We started from an antibody Fv set against the CRISPR system Cms protein Csm2, from Negativicutes. The structures and binding effects here were all computed, not measured, and could be mistaken.

Our target was this: MSTNLVDKAQSVIPSLMQDNRGDIKLKANQIRKFLSAVTTLTNKVNRYKMKHPHEKTLPDDLAAQVQYLRVKMAYQAGRDKAVKDFVEKAQLDAVICGIKNSIETYEKFARYMEALVAYHKYYGGKD

Our starting design was this: VH: QVQLQESGPGLVKPSQTLSLTCSFSGFSLSTSNGGSGWIRQPSGKGLEWLAYIFSDGSTDYNPSLKSRLTISKDTSKNQVSLKITSVTAADTAVYFCARKGKLGGLYWGQGTLVTVSS VL: DIQMTQSTSSLSASVGDRVTITCRASQRIDRRLAWYQQKPGKAVKLLIYYARALESGVPSRFSGSGSGTDYTLTISSLQQEDFATYFCQQYYSDVLTFGQGTKLEIK

Predicted complex (target, then binder):
Amino acid sequence: MSTNLVDKAQSVIPSLMQDNRGDIKLKANQIRKFLSAVTTLTNKVNRYKMKHPHEKTLPDDLAAQVQYLRVKMAYQAGRDKAVKDFVEKAQLDAVICGIKNSIETYEKFARYMEALVAYHKYYGGKD
Amino acid sequence: QVQLQESGPGLVKPSQTLSLTCSFSGFSLSTSNGGSGWIRQPSGKGLEWLAYIFSDGSTDYNPSLKSRLTISKDTSKNQVSLKITSVTAADTAVYFCARKGKLGGLYWGQGTLVTVSS
Amino acid sequence: DIQMTQSTSSLSASVGDRVTITCRASQRIDRRLAWYQQKPGKAVKLLIYYARALESGVPSRFSGSGSGTDYTLTISSLQQEDFATYFCQQYYSDVLTFGQGTKLEIK
């Protein structure tokens, strides 16, 4: 995962599916649902880091929970075209797949999710 | 990148109908969100929006000109057309084709001059 | 109709100057505002959309700001190629309107 994820988030949100007025169709509650799931995992990762301060990799059970985010995203994408558009344009499946068990890469992904939510609001995303 | 090319008559006599066509490339009119349409600029004057047509076929017209304007599309040719009836010298302008982009910003064609003169 | 007012019709500046062009809407437009550059013999160019978002390929010396009714376009260090006419445009309403333009000239 590259160091330019904030720039990527800034460019992704204006490209999302829009109505005729140019308003983004993806709703704030839809994108925040994914951030909420990520925040839950980030808290678990932070607890693991506190107990194992020199570890650079996630334990197998936590790495599996990270990869399960892909299932949660696919489910929501199957239910709503605006969510599908977001998941695809933000390349979330590939980004999460590339985390593997790396704590550093997970933390970059978590910041990417935060940036996506921030720019969604910045560009007038509503709920 | 979206490309827009205007085509028009150059010279039109008063009382006649002005017909303009815009050809698009880099996207499909039938599947793209947003609007495509026309803006004009009389010499030394400001910009005036004329009309938009959207992918669902709905239209918006400038209310001050609506009775004289007809916008249409031909999705098989990827073209948008504008007709302005009963033209006068006040309709002399550069006519721009425009397409709504991300978050409502416009992409413009090069413009085509139309002169209304006897 | 929402009226867009650019209070300055002409502005003189030198290369390297910081330039600010203002635009005021007659009502709140929720950042549905774009800035365009027009040069003689060239296509009109989108600079800024949604009041503050820089269009791809536009130099970073261009920036937009504002909310509500008051909006600005700023050029942080004016270059020779930046001498042009600049228009704001609102797309909050179904009836789209433009500012009258601000011509930026060499001092």
């Amino acid at each position: 995962m590259s160091t330019n994820l904030v720039d990527k988030a800034q460019s992704v949100i204006p490209s999302l599916m829009q109505d005729n007025r140019g308003d983004i169709k993806l709703k704030a509650n839809q994108i925040r649902k994914f951030l909420s799931a990520v925040t839950t995992l980030t808290n678990k990762v932070n607890r693991y880091k506190m107990k194992h301060p020199h570890e650079k990799t996630l334990p197998d059970d936590l790495a599996a929970q990270v990869q399960y985010l892909r299932v949660k995203m696919a489910y929501q994408a199957g239910r709503d075209k605006a969510v599908k558009d977001f998941v695809e344009k933000a390349q979330l499946d590939a980004v999460i797949c590339g985390i593997k068990n790396s704590i550093e890469t997970y933390e970059k992904f978590a910041r990417y999710m935060e940036a996506l939510v921030a720019y969604h609001k910045y560009y007038g995303g509503k709920d | 990148q979206v490309q827009l090319q205007e085509s028009g008559p150059g010279l039109v006599k008063p009382s006649q109908t002005l017909s303009l066509t815009c050809s698009f490339s880099g996207f499909s009119l039938s599947t793209s969100n947003g609007g495509s349409g026309w803006i004009r600029q009389p010499s030394g004057k400001g910009l005036e929006w004329l009309a938009y047509i959207f992918s669902d076929g709905s239209t918006d017209y400038n209310p001050s000109l609506k009775s004289r304007l007809t916008i249409s599309k031909d999705t098989s040719k990827n073209q948008v057309s504008l007709k302005i009836t009963s033209v006068t010298a006040a309709d002399t302008a550069v006519y721009f084709c425009a397409r709504k982009g991300k978050l409502g910003g416009l992409y413009w064609g090069q413009g085509t001059l139309v002169t209304v003169s006897s | 109709d929402i009226q867009m007012t650019q209070s300055t019709s002409s502005l003189s500046a030198s290369v390297g100057d910081r330039v600010t062009i203002t635009c005021r809407a007659s009502q709140r437009i929720d950042r549905r505002l774009a800035w365009y550059q027009q040069k003689p013999g060239k296509a009109v160019k989108l600079l800024i959309y949604y009041a503050r978002a820089l269009e791809s390929g536009v130099p970073s010396r261009f920036s937009g700001s504002g909310s509500g009714t008051d909006y600005t376009l700023t050029i942080s260090s004016l270059q020779q190629e930046d001498f042009a006419t600049y228009f704001c445009q609102q797309y909050y309403s179904d009836v789209l309107t433009f500012g009258q333009g601000t011509k930026l000239e060499i001092k």

I'll label antibody residues HC or LC, for heavy or light chain, and unlabelled residues are the target's. Numbering runs sequentially along each chain.

The Fv sat across two stretches of Csm2, Pro14 to Ile24 and Tyr122 to Lys126, each running from a helix into a loop. HC Leu103 bridged them, resting against Pro14, Ile24 and Tyr123. HC Lys102 and LC Tyr49 also met Pro14, while LC Tyr50 and LC Ala53 lay against Tyr123. Along the first loop, HC Phe54 touched Asn20 and LC Arg32 formed a salt bridge with Asp23.

## Candidate 1

We began with HC Ser55 to Asp and HC Lys102 to His. The serine had no lasting contact, and the lysine lay against Pro14. The variant's affinity was estimated to be close to that of the starting design, which remained the incumbent, our best so far. The histidine touched both Pro14 and Ser15, suggesting that a ring could substitute for lysine's long carbon chain.

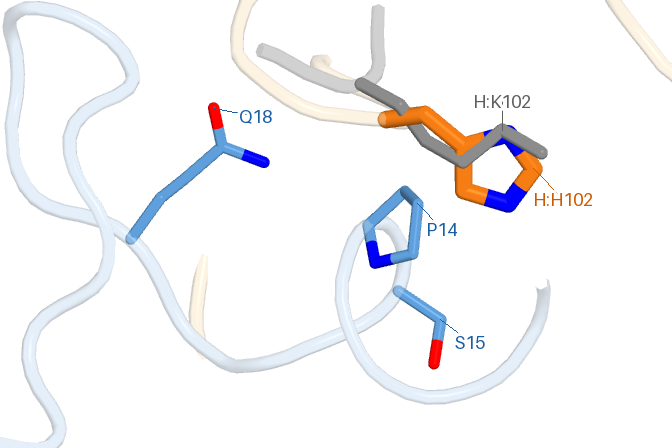
HC Lys102 to His is shown near Pro14, Ser15 and Gln18, with the old side chain gray, the new one orange and target residues blue. Dashes in these pictures mark polar contacts in a single prediction; only those that persist from model to model count as bonds in the text.

## Candidate 2

Next came LC Arg32 to Gln and LC Tyr49 to Phe. The arginine paired with Asp23, though close to the positive Lys126, and the framework tyrosine touched Pro14. Introducing these swaps was predicted to lower binding. The variant could not be placed reliably, but losing the salt bridge was a plausible cause.

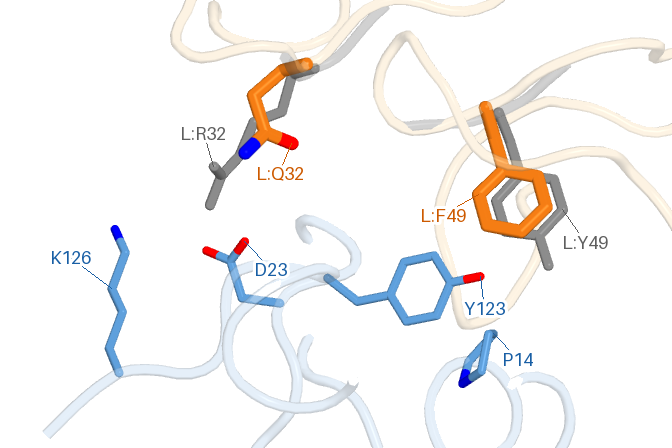
LC Arg32 to Gln and LC Tyr49 to Phe are overlaid on the earlier pose, with Pro14, Asp23, Tyr123 and Lys126.

## Candidate 3

This candidate changed both CDR3 loops, with HC Lys100 to Gln and LC Tyr91 to Arg. The old residues only grazed Asn20 and Arg21, respectively. Relative to the incumbent, the pair made the modelled interaction much stronger, and both swaps were carried forward.

HC Gln100 hydrogen-bonded to the backbone of Asn20. LC Arg91 bonded to the backbone of Arg21, lay against Gly22 and formed a salt bridge with Asp23. Nearby, HC Gly101 gained a backbone hydrogen bond to Gln18. The likely explanation was that two nearly idle positions now engaged the loop's backbone and its negative charge.

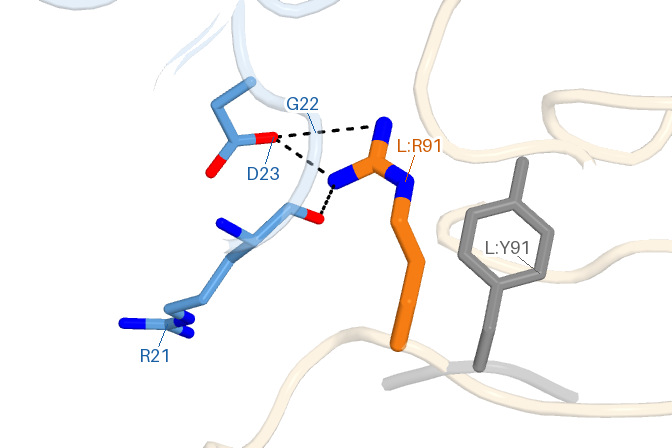
LC Tyr91 to Arg appears beside Arg21, Gly22 and Asp23.

## Candidate 4

Then we had HC Gly104 to Asp and LC Tyr50 to Ala. The glycine's backbone bonded to Gln18, while the tyrosine rested on Tyr123 and bonded to the backbone of Gly124. The predicted consequence was that binding worsened sharply. No dependable structure emerged. Removing the aromatic ring could have hurt, as could bringing an acid toward Asp23.

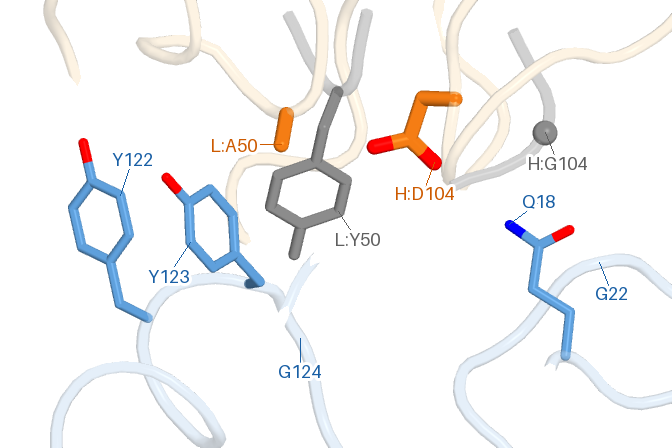
HC Gly104 to Asp and LC Tyr50 to Ala appear with Gln18, Gly22, Tyr123 and Gly124.

## Candidate 5

Here the swaps were HC Asn33 to Ser and HC Gly101 to Ala. Both old residues hydrogen-bonded to Gln18, and the asparagine, in CDR-H1, also touched Met17. With the binder carrying both, affinity was expected to hold steady, so the incumbent stayed. The Met17 contact disappeared, but both bonds to Gln18 survived, which may explain the tolerance.

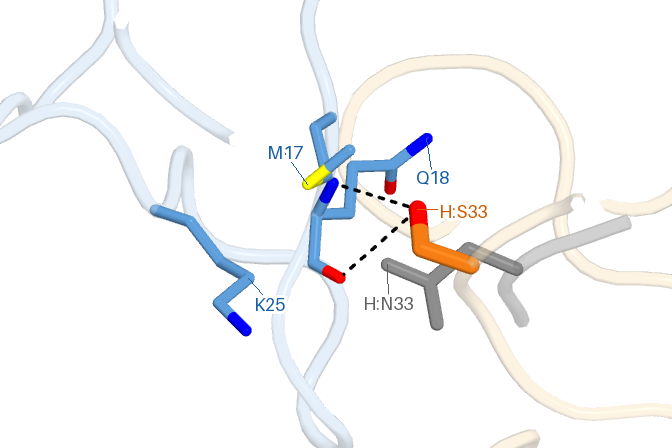
HC Asn33 to Ser is drawn with Met17, Gln18 and Lys25.

## Candidate 6

HC Phe54 to Tyr came with LC Arg91 to Asp. The phenylalanine, in CDR-H2, leaned on Asn20, and the arginine engaged Arg21 through Asp23. In the prediction, this variant looked like a far worse binder than the incumbent. Its placement was uncertain, but an acid facing Asp23 would probably turn attraction into repulsion.

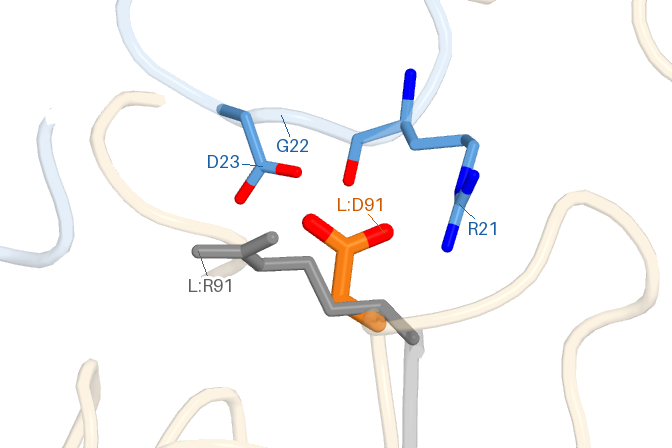
LC Arg91 to Asp is overlaid on the earlier pose beside Arg21, Gly22 and Asp23.

## Candidate 7

HC Ser32 to Gly changed a residue with no stable contact, while LC Arg91 to Tyr returned a partner of Asp23 to its original identity. The variant's affinity was estimated to be lower than the incumbent's. The tyrosine touched Gly22 but made neither the salt bridge nor the bond to Arg21. Those losses apparently outweighed new bonds from HC Asn33 to the backbones of Ser15, Leu16 and Gln18.

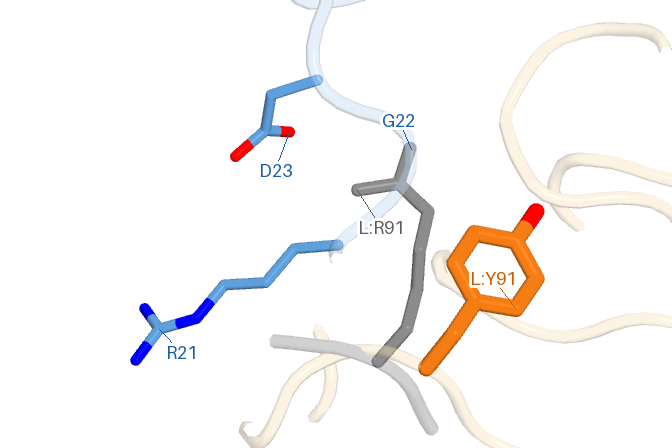
LC Arg91 to Tyr is shown with Arg21, Gly22 and Asp23.

## Candidate 8

LC Arg91 to Tyr appeared again, now with LC Asp94 to Glu. These CDR-L3 residues had formed salt bridges with Asp23 and Arg21, respectively. Introducing both was predicted to lower binding greatly. The tyrosine lay against Arg21 and Gly22, and the glutamate's backbone bonded to Asn20, as did HC Asp60. Both salt bridges were gone, which probably drove the decline, even though glutamate kept the negative charge.

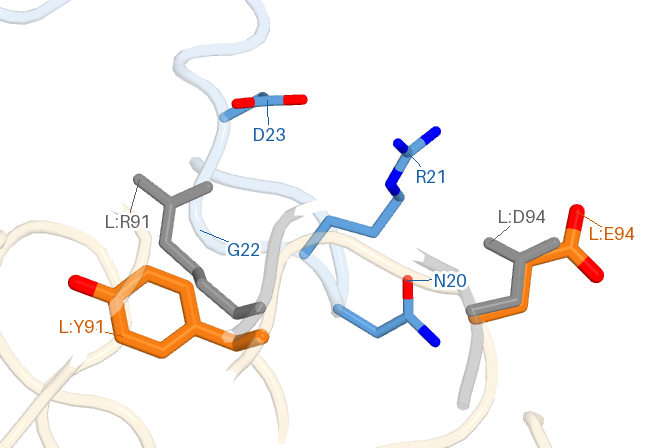
LC Arg91 to Tyr and LC Asp94 to Glu appear along Asn20 to Asp23.

## Candidate 9

Next were HC Asn33 to Thr and HC Gly104 to Arg. Both old residues bonded to Gln18, with the asparagine also touching Met17. Relative to the incumbent, these swaps made the computed interaction weaker.

The threonine kept Gln18 but lost Met17. The new arginine reached Arg21 and Gly22 and formed its own salt bridge with Asp23. Meanwhile, HC Lys102 left Pro14, HC Gly101 lost its bond to Gln18, and LC Arg91 lost its bond to Arg21. The new contacts seemed to come at the expense of established ones.

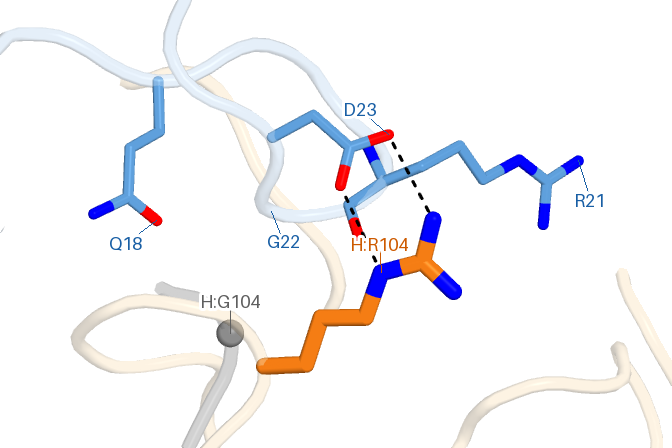
HC Gly104 to Arg is drawn with Gln18, Arg21, Gly22 and Asp23.

## Candidate 10

This candidate combined HC Gln100 to Ser with LC Arg91 to Glu. The glutamine had bonded to the backbone of Asn20, and the arginine had paired with Asp23. For this pair, predicted binding worsened severely, with no trustworthy geometry to inspect. Repulsion from Asp23 was again a likely factor, and serine may have been too short to reach Asn20.

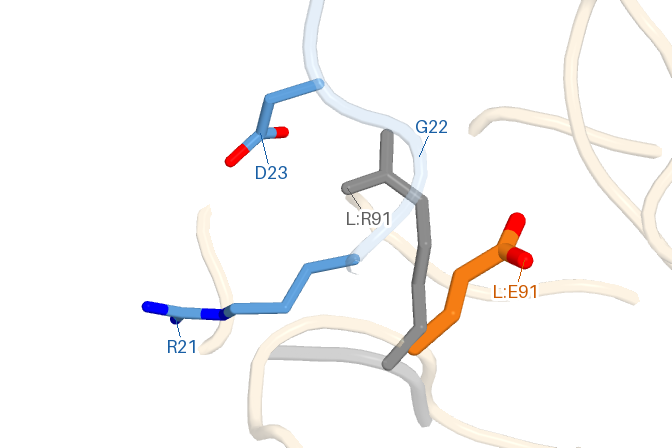
LC Arg91 to Glu is overlaid on the earlier pose near Arg21, Gly22 and Asp23.

## Candidate 11

The same partners of Asn20 and Asp23 changed again, with HC Gln100 to Arg and LC Arg91 to Tyr. With these in the binder, affinity was expected to fall a long way. HC Arg100 kept the bond to Asn20, but the tyrosine only brushed Arg21, and LC Tyr50 lost its bond to Gly124. An arginine on the neighbouring loop apparently could not replace the one facing Asp23.

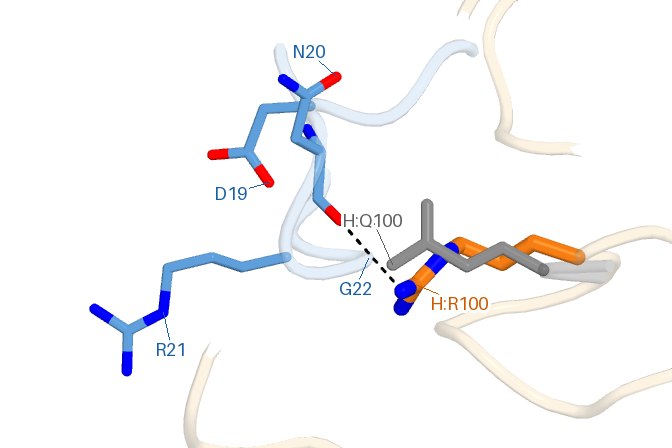
HC Gln100 to Arg appears beside Asp19, Asn20, Arg21 and Gly22.

## Candidate 12

Then came HC Gly104 to His and LC Tyr50 to Ile. The glycine had bonded to Gln18, and the CDR-L2 tyrosine had engaged Tyr123 and Gly124. As modelled, the variant looked like a worse binder than the incumbent.

The histidine hydrogen-bonded to Asp23 and the backbones of Arg21 and Gly22, but LC Arg91 lost its salt bridge and HC Lys102 left Pro14. The isoleucine still touched Tyr123 but had no hydroxyl to offer Gly124. Either swap could have been responsible.

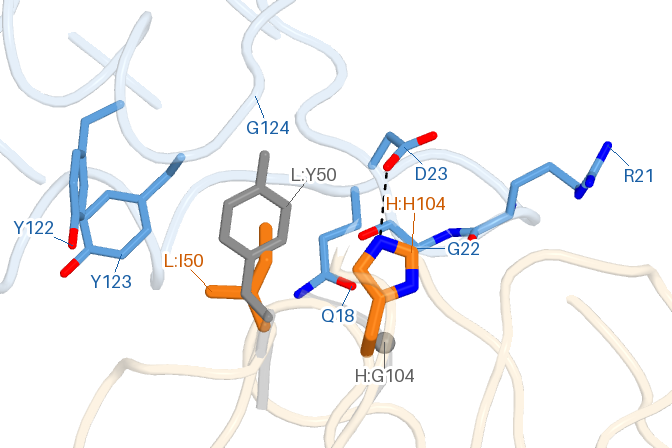
HC Gly104 to His and LC Tyr50 to Ile appear with Gln18, Arg21 to Asp23, and Tyr122 to Gly124.

## Candidate 13

HC Phe54 to Leu and LC Arg32 to His replaced the ring against Asn20 and the CDR-L1 partner of Asp23. The variant's affinity was estimated to be far below the incumbent's. Its contacts could not be read with confidence. Histidine, shorter and mostly neutral, would probably not sustain the salt bridge, though the leucine may also have contributed.

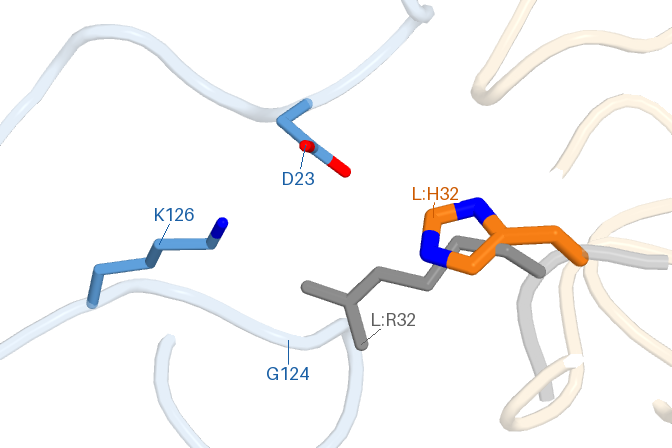
LC Arg32 to His is shown near Asp23, Gly124 and Lys126.

## Candidate 14

Here we had HC Gly104 to Gln and LC Tyr92 to Trp, at residues whose backbones bonded to Gln18 and Arg21, respectively. Introducing them was predicted to leave binding intact, and the incumbent stayed.

The tryptophan kept its backbone bond. The glutamine bonded to Asp23 and the backbones of Arg21 and Gly22, while HC Gln100 and LC Arg91 shifted their hydrogen bonds along the loop. The salt bridges and Pro14 contacts survived, perhaps explaining why this rearrangement broke even.

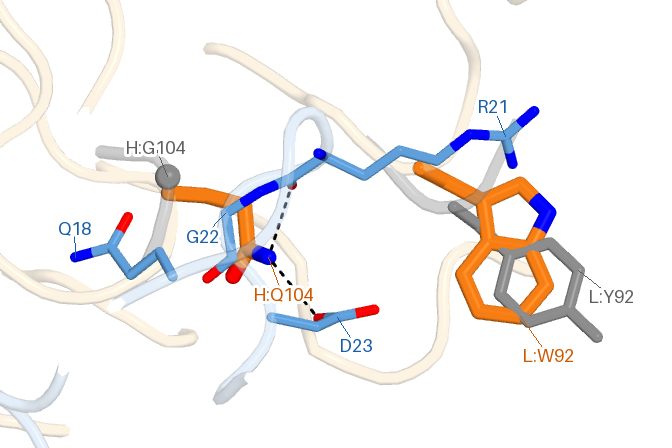
HC Gly104 to Gln and LC Tyr92 to Trp are drawn with Gln18, Arg21, Gly22 and Asp23.

## Candidate 15

HC Gly101 to His came with LC Arg31 to Tyr. The glycine's backbone bonded to Gln18, and the arginine by now only skimmed Tyr122. Relative to the incumbent, the pair made the predicted interaction stronger, and both swaps were kept.

The histidine retained the backbone bond, and the tyrosine found no lasting partner. Elsewhere, HC Lys102 gained contact with Ser15 and LC Arg52 with Tyr122. A subtle resettling may have helped, but the swapped residues' own contacts did not explain the gain.

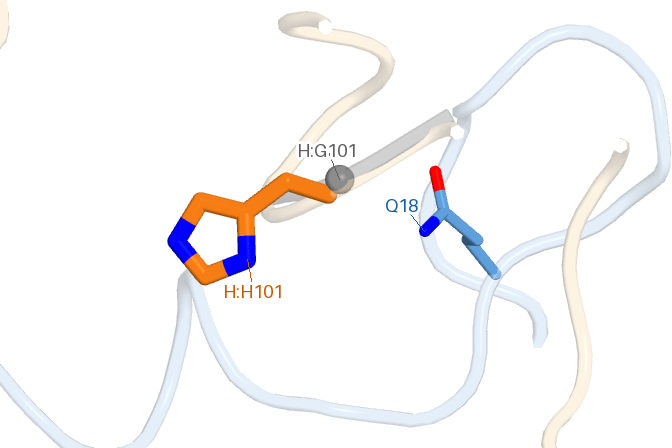
HC Gly101 to His is shown beside Gln18.

## Candidate 16

Next were HC Asn33 to His and LC Arg32 to Gln. The asparagine had engaged Met17 and Gln18, and the arginine Asp23. The computed consequence was that binding worsened greatly.

The histidine touched Met17 and Gln18 without the hydrogen bond, and the glutamine held on to nothing. HC Gln100, HC Gly104 and LC Tyr50 also lost hydrogen bonds, although HC Leu103 gained one. Removing two polar anchors may have loosened the wider interface.

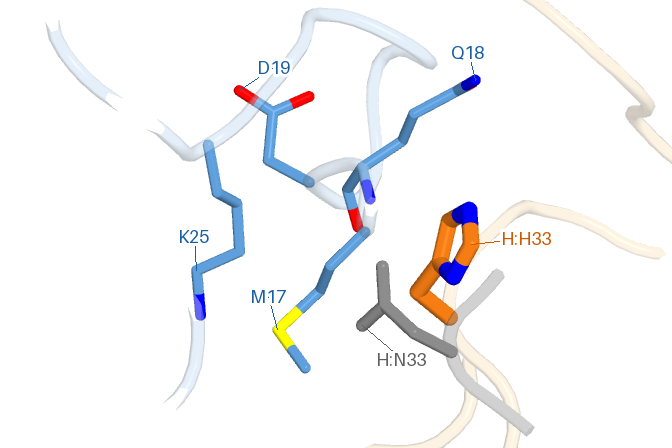
HC Asn33 to His appears with Met17, Gln18, Asp19 and Lys25.

## Candidate 17

HC Phe54 to Ser and LC Arg32 to Tyr again changed residues that met Asn20 and Asp23. With the binder carrying both, affinity was expected to fall steeply. No convincing arrangement emerged, so I can only infer a cost from losing the ring, the charge or both.

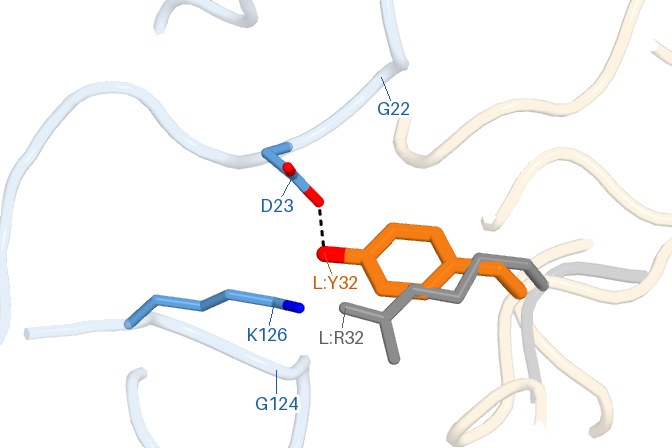
LC Arg32 to Tyr is drawn with Gly22, Asp23, Gly124 and Lys126.

## What Csm2 asked of a binder

Candidate 15 was the best overall, carrying HC Lys100 to Gln, HC Gly101 to His, LC Arg31 to Tyr and LC Tyr91 to Arg. It was predicted to bind far better than the start, with moderate confidence in its interface.

Its sequence was this: VH: QVQLQESGPGLVKPSQTLSLTCSFSGFSLSTSNGGSGWIRQPSGKGLEWLAYIFSDGSTDYNPSLKSRLTISKDTSKNQVSLKITSVTAADTAVYFCARQHKLGGLYWGQGTLVTVSS VL: DIQMTQSTSSLSASVGDRVTITCRASQRIDYRLAWYQQKPGKAVKLLIYYARALESGVPSRFSGSGSGTDYTLTISSLQQEDFATYFCQQRYSDVLTFGQGTKLEIK

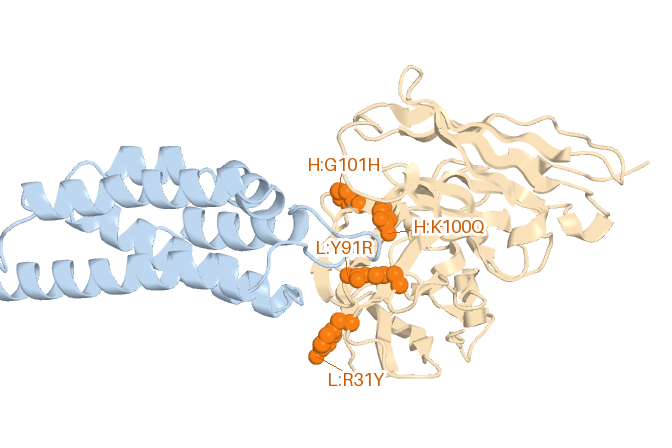
The whole final complex is shown with the target pale blue, the binder pale orange and side chains that differ from the start as orange spheres.

Above all, the predictions favored arginines at LC 32 and LC 91, both facing Asp23. Every candidate that replaced either fared worse, although swaps always came in pairs, so no single effect was isolated. Around them, the favored design had aspartate at LC 94 for Arg21, and hydrogen-bonding side chains at HC 33 and HC 100 for the backbones of Gln18 and Asn20. It also kept phenylalanine at HC 54 against Asn20, tyrosine at LC 50 for Tyr123 and Gly124, and the hydrophobic HC Leu103, which was never varied. HC His101 and LC Tyr31 were favored together, for unclear reasons.

The predictions argued against an acid or tyrosine at LC 91, and for caution at HC 104, where glycine sufficed and only the candidate with glutamine matched it. On this target, they favored adding contacts where existing salt bridges and packing could stay in place.